Editing an antibody Fv against a bacterial regulator

The target is a putative transcriptional regulator from bacteria, possibly just one domain of it. Its site consists mainly of a helical stretch and the loop that follows.

Target sequence: MASRPSTKKTSAGEALGLKLLQSVREMKAGQAARTTKVEPNEVVQARENTGLSQAQFAEALSISKRTLQEWEQGRRSPSGAAQTLIRIAMKHPEIVREALA

Starting Fv: VH: QVQLPESGPRLVKPSETLSLTCSVSGESISSGRRLYTWIRQHPGKGLEWIGNILNTGLTSYSPSLKTRLTISIDTSKNQFYLRLNSATAADTAVYYCARALEVDVRGESLFTGMDVWGQGTTVTVSS VL: DIVMTQSPLSLPVTPGEPASISCRSSQSLDEDDPDNDLDWYLQKPGQSPQLLIYLASNRASGVPDRFSGSGSGTYFTLKISRVEAEDVGVYYCMQETYLPYTFGQGTKVEIK

Co-folded model of the target and the binder:
């Protein structure tokens, strides 16, 4: 069977979309108070919450595996948009798993 | 203006622990993001990266040295350290500490390059 | 481990003339992302290494503009547009893309 069952997500996809929109709204409302950078251990924890490998997690976030490895090692610090994605992955790991599909 | 003098014993006996200190002056280790590095230069050879440490304590090590290697940091003393257990003659080298340059690449902070180096300290491992 | 191979290993120069040093990596440094994290260092006689170029082409602070770096992927070049006497020493490239980070074997530049 060549096709993947991505269609089983239409109703679940709408629910996840609403959770993502709600999460973005919550983050924007608190954005001025959140000046703390995402730490390397938070990146690791966000990925572990999804159950994905470094390769899979990087693919889901549309970054290179090397970029993710550098974030986890602390050699590279995520930017504002990437910080938001890491925090969303922490709270809603299911959204990251769906993005991979 | 930032300086990174290395210190420690110049002679280490085989099987003993090689221990070095890098004293950071001209900046605070605890200020912002800092990445510090140990590098060595073998006699008549080029340079070898040993490992690095963030000012938070997170380390990355050369795989060939990892089982014997500890890099640590003490922000209250503004120092970081190299400890290499079970020394052999192959560990004879000039040891440098260095600081990584922090740059902005597409809105992300990246450490790259070593823009400040210590003067180097020669360690000989000999019976 | 990525092997960094420099050419030439010895480079006699006349002051005022240009010089060029190449560095080849055994793997591409921009395959996973576009940042060619390749440094160039100069170690003058009796001194510690000093940074010249980072990310293949950016001059470090205080480095004269006669030094330039270029290249991507597996092939990189350091050029000195007009060599000065103080430019003698051993030049090293270093990749910081993949662990373990590795240096080239060095190019000794000396006045002939």
């Amino acid at each position: 069977m060549a096709s993947r069952p991505s269609t089983k997500k239409t109703s679940a996809g709408e629910a996840l979309g609403l959770k993502l929109l709600q999460s973005v709204r919550e983050m924007k409302a608190g954005q001025a108070a959140r000046t703390t950078k995402v730490e390397p251990n938070e990146v690791v924890q966000a990925r572990e919450n999804t159950g994905l490998s470094q390769a899979q997690f990087a693919e889901a976030l549309s970054i290179s595996k090397r970029t993710l490895q550098e974030w986890e090692q602390g050699r590279r610090s995520p930017s504002g948009a990437a910080q938001t994605l890491i925090r969303i992955a922490m709270k809603h790991p299911e959204i990251v798993r769906e993005a991979l599909a | 203006q930032v300086q990174l003098p290395e210190s420690g014993p110049r002679l280490v006996k085989p099987s003993e622990t090689l221990s070095l200190t890098c004293s950071v002056s001209g900046e605070s280790i605890s200020s912002g993001r800092r990445l510090y590095t140990w590098i060595r230069q073998h006699p008549g050879k080029g340079l070898e990266w040993i490992g690095n440490i963030l000012n938070t304590g997170l380390t990355s090590y050369s795989p060939s040295l990892k089982t014997r290697l500890t890099i640590s940091i003490d922000t209250s003393k503004n120092q970081f350290y190299l400890r290499l257990n079970s020394a052999t003659a192959a560990d004879t080298a000039v040891y440098y500490c260095a600081r990584a340059l922090e740059v902005d690449v597409r809105g992300e902070s990246l450490f790259t390059g070593m823009d400040v180096w210590g003067q180097g300290t020669t360690v000989t491992v000999s019976s | 481990d990525i092997v960094m191979t420099q050419s030439p290993l010895s480079l006699p120069v006349t002051p005022g003339e240009p010089a060029s040093i190449s560095c080849r990596s055994s793997q591409s440094l921009d395959e996973d992302d576009p940042d060619n994290d390749l440094d160039w260092y100069l170690q003058k006689p009796g001194q510690s290494p000093q940074l010249l170029i980072y990310l293949a082409s950016n001059r470090a602070s205080g480095v004269p503009d006669r030094f330039s770096g270029s290249g991507s992927g597996t092939y990189f070049t350091l050029k000195i547009s007009r060599v000065e006497a103080e430019d003698v020493g051993v030049y090293y490239c270093m990749q910081e893309t993949y662990l373990p980070y590795t240096f080239g074997q060095g190019t000794k530049v000396e006045i002939k």

Every structure and binding outcome described here is computed, not measured. Binder residues carry H: for the heavy chain or L: for the light chain, and target residues have no prefix. Numbering runs sequentially along each chain, not by an antibody scheme.

The site is rich in arginine, with Arg66 in a helix and Arg75 and Arg76 in the loop. At the start, CDR-H3 lies along that loop, CDR-H2 covers Pro40, Gln73 and Gly74, and acidic light-chain residues face the arginines. Each mutant is made from the best design so far, called the baseline.

1. Versus the baseline, H:S109R + L:D35G + L:L99I is predicted to be the weaker binder. Beforehand, H:Ser109 pairs backbone to backbone with Ser77, L:Asp35 forms a salt bridge with Arg76, and L:Leu99 grazes Gln73. The mutant cannot be placed reliably, so its contacts are unknown. Removing an acid and adding an arginine may suit this basic site poorly, but no edit can be singled out. The baseline stays.

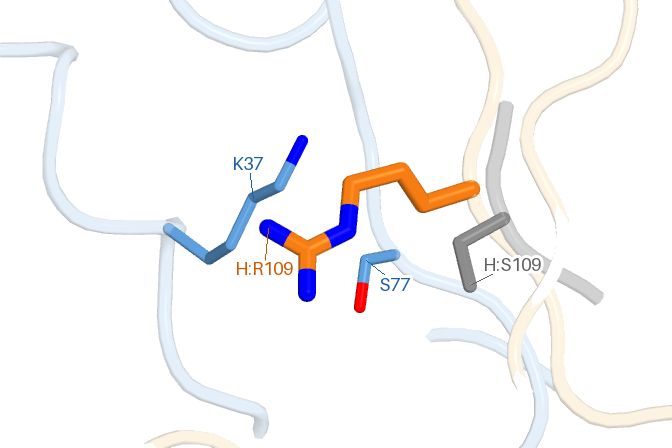
H:S109R is shown with Lys37 and Ser77, with the old side chain in gray, the new one in orange and target residues in blue. Dashes in these pictures mark polar contacts in a single prediction; only those that persist from model to model count as bonds in the text.

2. Relative to the baseline, H:F111I seems to disfavor complex formation in the model. H:Phe111, in CDR-H3, rests against Arg75 and hydrogen-bonds to it through the backbone. No dependable pose emerges with isoleucine, whose branching next to the main chain may disturb that arrangement. Phenylalanine is kept.

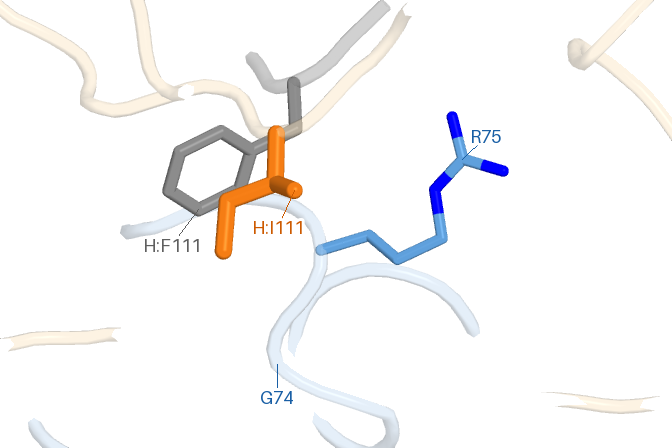
H:F111I is shown with Gly74 and Arg75.

3. The H:T56I + H:R106S + H:F111L mutant is predicted to bind about as strongly as the baseline. H:Leu111 preserves the packing and backbone bonds with Arg75, suggesting that an aromatic ring is not essential here. H:Ile56 trades a faint contact with Glu39 for packing against Pro40, and H:Ser106 removes a positive charge near Arg76 without making a lasting contact. Elsewhere, hydrogen bonds to Arg75 and Ser64 appear, while that from H:Glu108 to Trp71 is lost. The edits are not adopted.

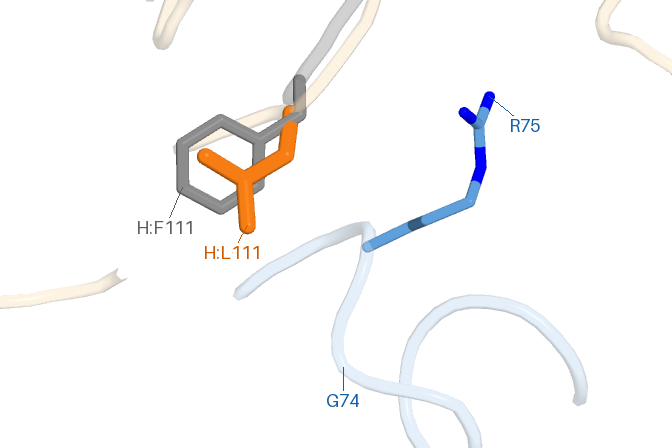
H:F111L is shown with Gly74 and Arg75.

4. For H:L58R + L:D37E + L:Y98S, the prediction is little or no change in affinity. H:Arg58 still covers Pro40 and Gln73 and adds hydrogen bonds to Asn41 and the Glu72 backbone. The longer L:Glu37 pairs with Arg76 as well as Arg75. However, L:Ser98 gives up the tyrosine's packing against Arg66, and H:Glu108 again loses its bond to Trp71. Gains and losses may cancel, and the baseline stands.

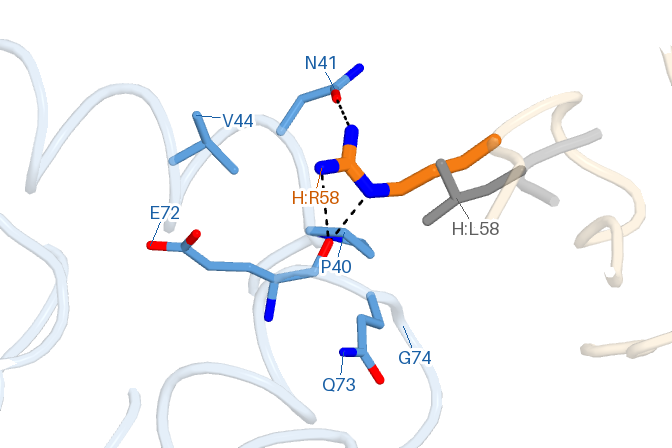
H:L58R is shown with target residues including Pro40, Asn41, Glu72 and Gln73.

5. Versus the baseline, H:S60N + H:S109Q + H:L110A is predicted to be the stronger binder. In CDR-H2, H:Ser60 only brushes Gln73, whereas the longer asparagine packs against it and hydrogen-bonds to its backbone. H:Gln109 keeps the backbone pairing with Ser77, and H:Ala110 still touches Arg76 despite its size. CDR-L1 gains hydrogen bonds to Ser64 and Arg66, while L:Thr97 loses its bond to Arg66. H:Asn60 is a plausible contributor, though it is not tested alone. All three edits enter the baseline.

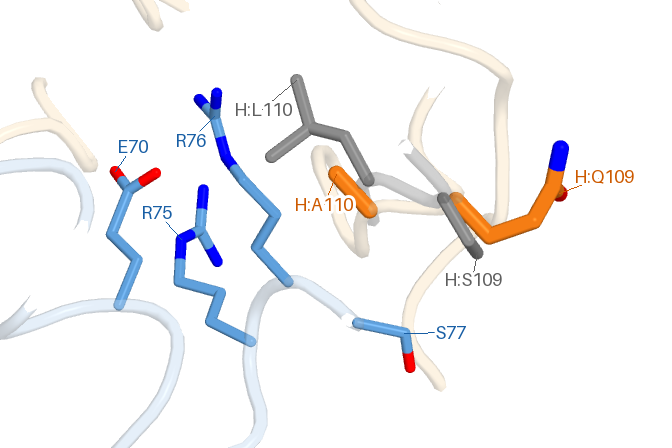
H:S109Q + H:L110A is shown with Glu70, Arg75, Arg76 and Ser77.

6. Relative to the new baseline, L:Y101R is expected to disfavor complex formation. L:Tyr101, in CDR-L3, lies against Arg75 and hydrogen-bonds to it and to Gln73. Arginine replaces these contacts with a positive charge beside Arg75, which probably repels it. L:Glu96 also loses its salt bridge to Arg75 and H:Glu108 loses packing, and new salt bridges from L:Asp33 apparently do not compensate. The edit is dropped.

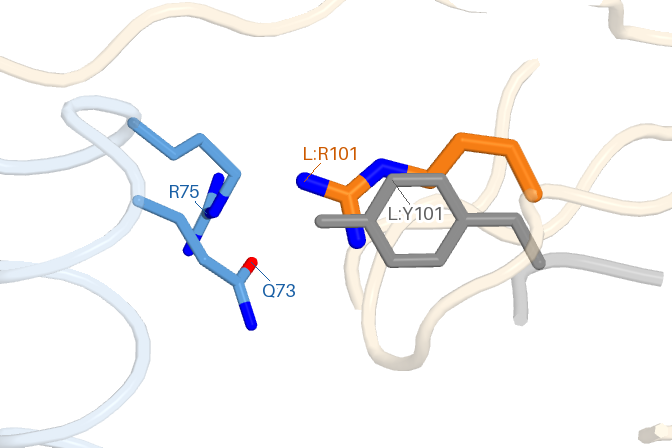
L:Y101R is shown with Gln73 and Arg75.

7. The H:G107N mutant is computed to bind more strongly than the baseline. Glycine and asparagine both make a backbone hydrogen bond to Ser79, so the residue's own contacts do not explain the gain. Nearby, H:Val105 now packs against Arg76 and bonds to it through the backbone, so replacing a flexible glycine may settle CDR-H3 into a useful shape. The edit is kept, despite losing the L:Glu96 salt bridge to Arg75 and the L:Tyr101 bond to Gln73.

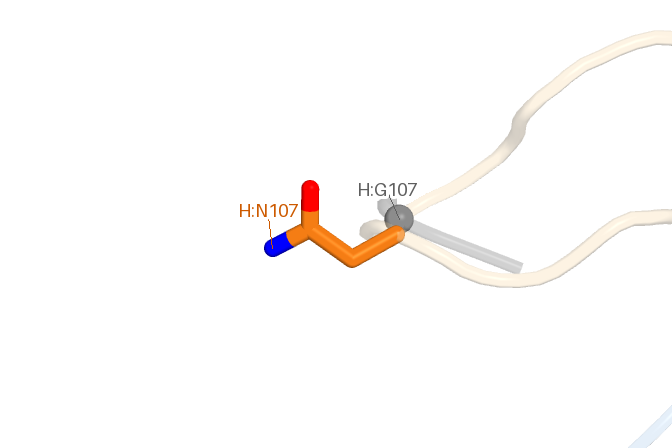
H:G107N is shown with no target residue near enough to draw.

8. For H:R33S + L:D35E + L:Y101Q, the prediction is a gain in affinity. Yet each edited position loses contacts. H:Ser33, in CDR-H1, lacks the arginine's bond to the Gly74 backbone. L:Glu35 retains a backbone bond to Arg66 but not the salt bridges to Arg66 and Arg76, and L:Gln101 only skims Arg75. H:Val105 and H:Phe111 also lose contacts, while L:Thr97 gains a backbone bond to Arg75 and L:Leu99 packs against it. A better seating of CDR-L3, or less positive charge facing a basic site, might account for the result. All three edits are carried forward.

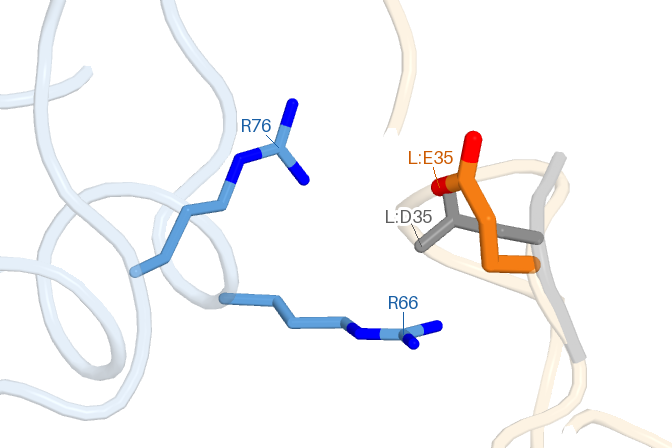
L:D35E is shown with Arg66 and Arg76.

9. Versus the baseline, H:V105L + H:E108Q + L:L99Q is modelled as the weaker binder. H:Glu108 forms a salt bridge with Arg76, hydrogen-bonds to Trp71 and the Ser79 backbone, and nestles against Trp71 and Arg76 through Pro78. Neutral glutamine keeps only the Trp71 bond and the Arg76 packing. L:Gln99 loses contact with Arg75, while H:Leu105, like valine, hardly reaches Arg76. The missing charge is a likely cause, though not isolated, and new light-chain salt bridges do not rescue the mutant. The baseline stays.

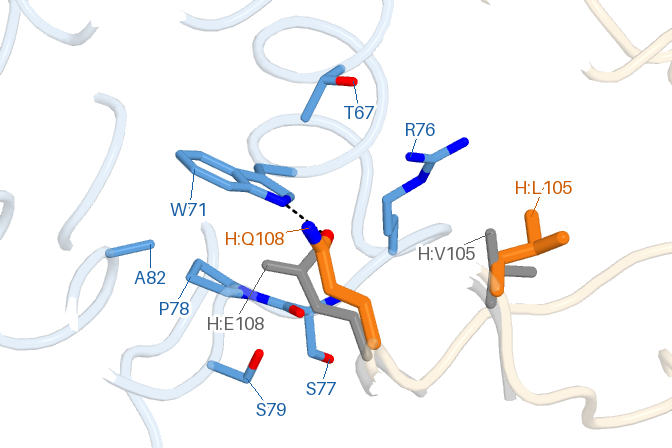
H:V105L + H:E108Q is shown with target residues including Trp71, Arg76 and Ser79.

10. Relative to the baseline, H:R106H + H:E108I + L:D30A is predicted to disfavor complex formation strongly. In the baseline, H:Arg106 sits near Arg76 and L:Asp30 grazes Arg66, but the mutant has no trustworthy pose. Isoleucine cannot supply the salt bridge or side-chain hydrogen bonds of H:Glu108, making that edit the leading suspect. None is kept.

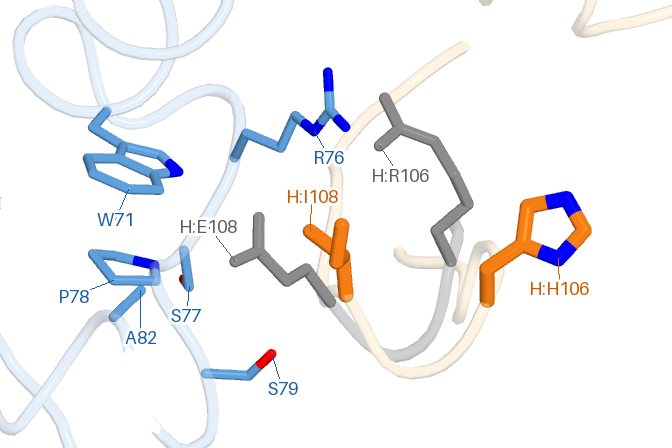
H:R106H + H:E108I is shown with target residues including Trp71, Arg76 and Pro78.

11. The H:N60L + H:R106Y + H:E108R mutant is expected to bind far less strongly than the baseline. Its placement is uncertain, so the explanation rests on chemistry. Leucine cannot reproduce the H:Asn60 hydrogen bond to Gln73. Although H:Tyr106 removes a positive charge near Arg76, H:Arg108 would put another where Arg76 had an acidic partner. The edits are discarded.

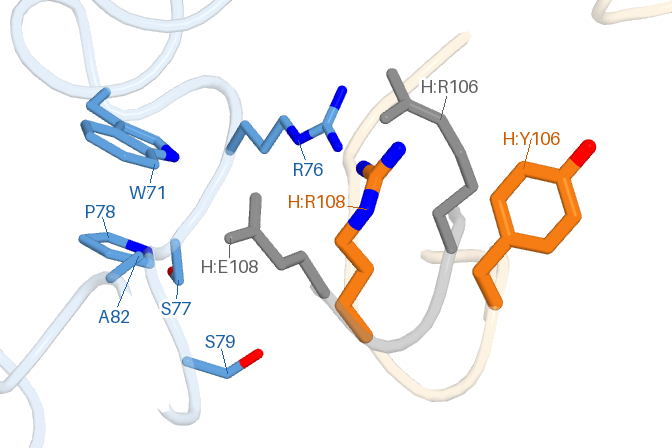
H:R106Y + H:E108R is shown with Trp71, Arg76 and neighboring residues, with the mutant laid onto the earlier design's pose.

12. For H:L54R + H:E108Y + L:L99Y, the prediction is a large loss of affinity. In the baseline, H:Leu54 rests on Gly74, H:Glu108 pairs with Arg76, and L:Leu99 lies against Gln73 and Arg75. The mutant yields no reliable complex. Bulkier residues may crowd these positions, and the charge again shifts toward positive. The baseline is unchanged.

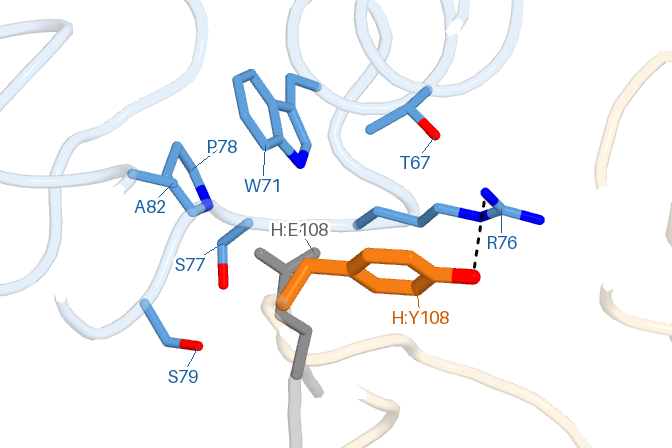
H:E108Y is shown with target residues including Thr67, Trp71 and Arg76.

13. Versus the baseline, L:Y98I is predicted to be the weaker binder. L:Tyr98 packs against Arg66, whereas isoleucine leaves it and merely brushes Arg75. L:Asp33 gains a salt bridge to Arg66, but L:Asp37 comes near the like-charged Glu70. A flat ring probably suits Arg66 better, and the serine in mutant 4 may have been offset by its companion edits. Tyrosine stays.

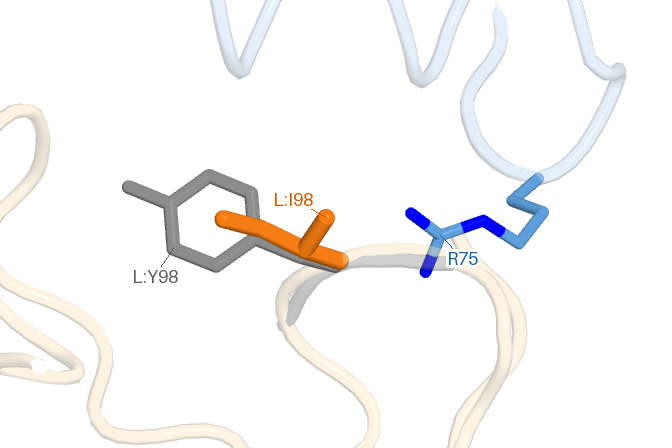
L:Y98I is shown with Arg75, with the old binder laid onto the new pose.

14. Relative to the baseline, H:E108T + L:E35D + L:L99S greatly disfavors complex formation in the model. No credible pose remains to inspect. Threonine is shorter than H:Glu108 and cannot form its salt bridge, while serine offers less surface than L:Leu99 for Gln73 and Arg75. L:Asp35 restores the starting residue beside Arg66. The effects cannot be separated, but every mutant that replaces H:Glu108 fares worse. These edits are dropped.

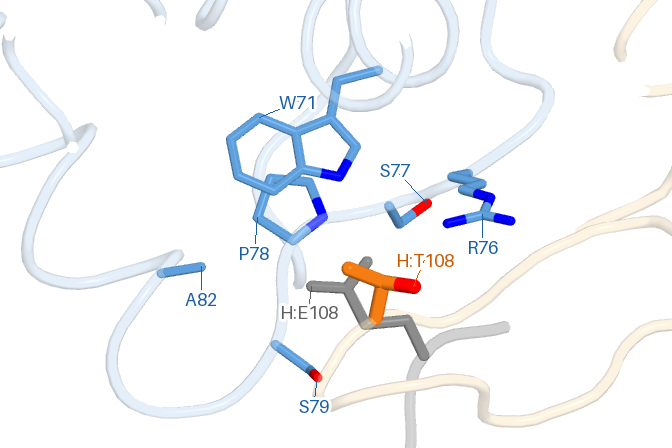
H:E108T is shown with target residues including Trp71, Arg76 and Ser79.

15. The H:R106N mutant is computed to bind less strongly than the baseline. Asparagine removes a like charge near Arg76 and keeps only a faint contact with it, while H:Ser33 gains a hydrogen bond to Lys37. These changes look helpful, so the contacts do not explain the loss. Arginine is retained.

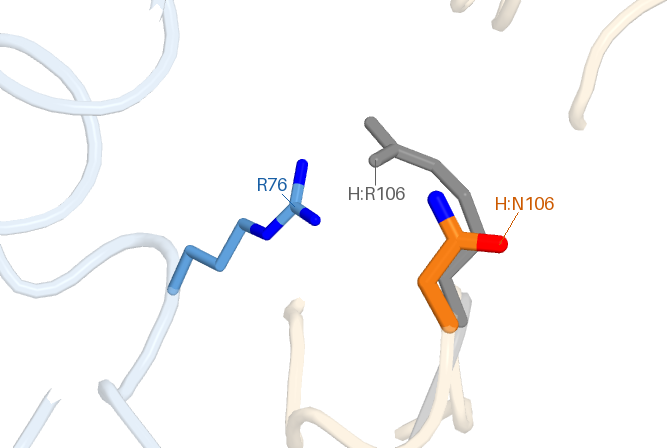
H:R106N is shown with Arg76.

The best design combines mutants 5, 7 and 8: H:R33S + H:S60N + H:G107N + H:S109Q + H:L110A + L:D35E + L:Y101Q. It is predicted to bind far better than the start, with moderate confidence in the modelled interface.

Final Fv: VH: QVQLPESGPRLVKPSETLSLTCSVSGESISSGSRLYTWIRQHPGKGLEWIGNILNTGLTNYSPSLKTRLTISIDTSKNQFYLRLNSATAADTAVYYCARALEVDVRNEQAFTGMDVWGQGTTVTVSS VL: DIVMTQSPLSLPVTPGEPASISCRSSQSLDEDDPENDLDWYLQKPGQSPQLLIYLASNRASGVPDRFSGSGSGTYFTLKISRVEAEDVGVYYCMQETYLPQTFGQGTKVEIK

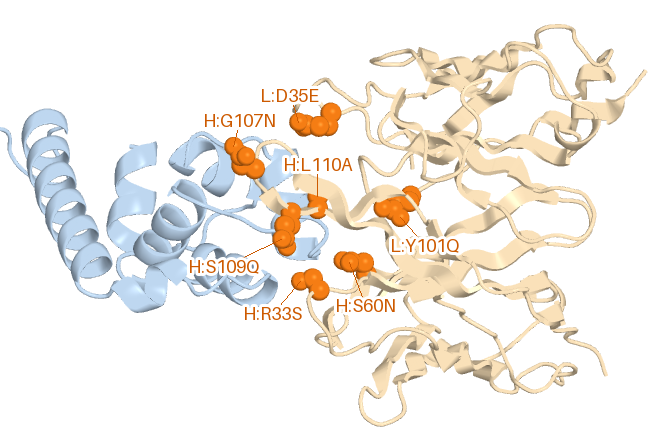
The final complex is shown with the target in pale blue, the binder in pale orange and the side chains that differ from the start as orange spheres.

The predictions favor a CDR-H3 that follows the target loop from Arg75 to Ser79. Glutamate at H:108 appears central, with the charge and reach to engage Arg76, Trp71 and Ser79, although it is never edited alone. Asparagine is preferred to glycine at H:107, and arginine to asparagine at H:106. H:Gln109 and H:Phe111 pair with the target backbone, and alanine suffices between them. At H:111, phenylalanine fits and leucine appears tolerated.

Around this core, the predictions favor CDR-H2 packing against Pro40, Gln73 and Gly74, supplied here by H:Leu54, H:Leu58 and the hydrogen-bonding H:Asn60. In the light chain, they favor an acidic CDR-L1 and the ring of L:Tyr98 around Arg66, with hydrophobic L:Leu99 against Gln73 and Arg75. They argue against replacing H:Glu108, putting isoleucine at H:111 or L:98, or placing a positive charge at L:101 beside Arg75.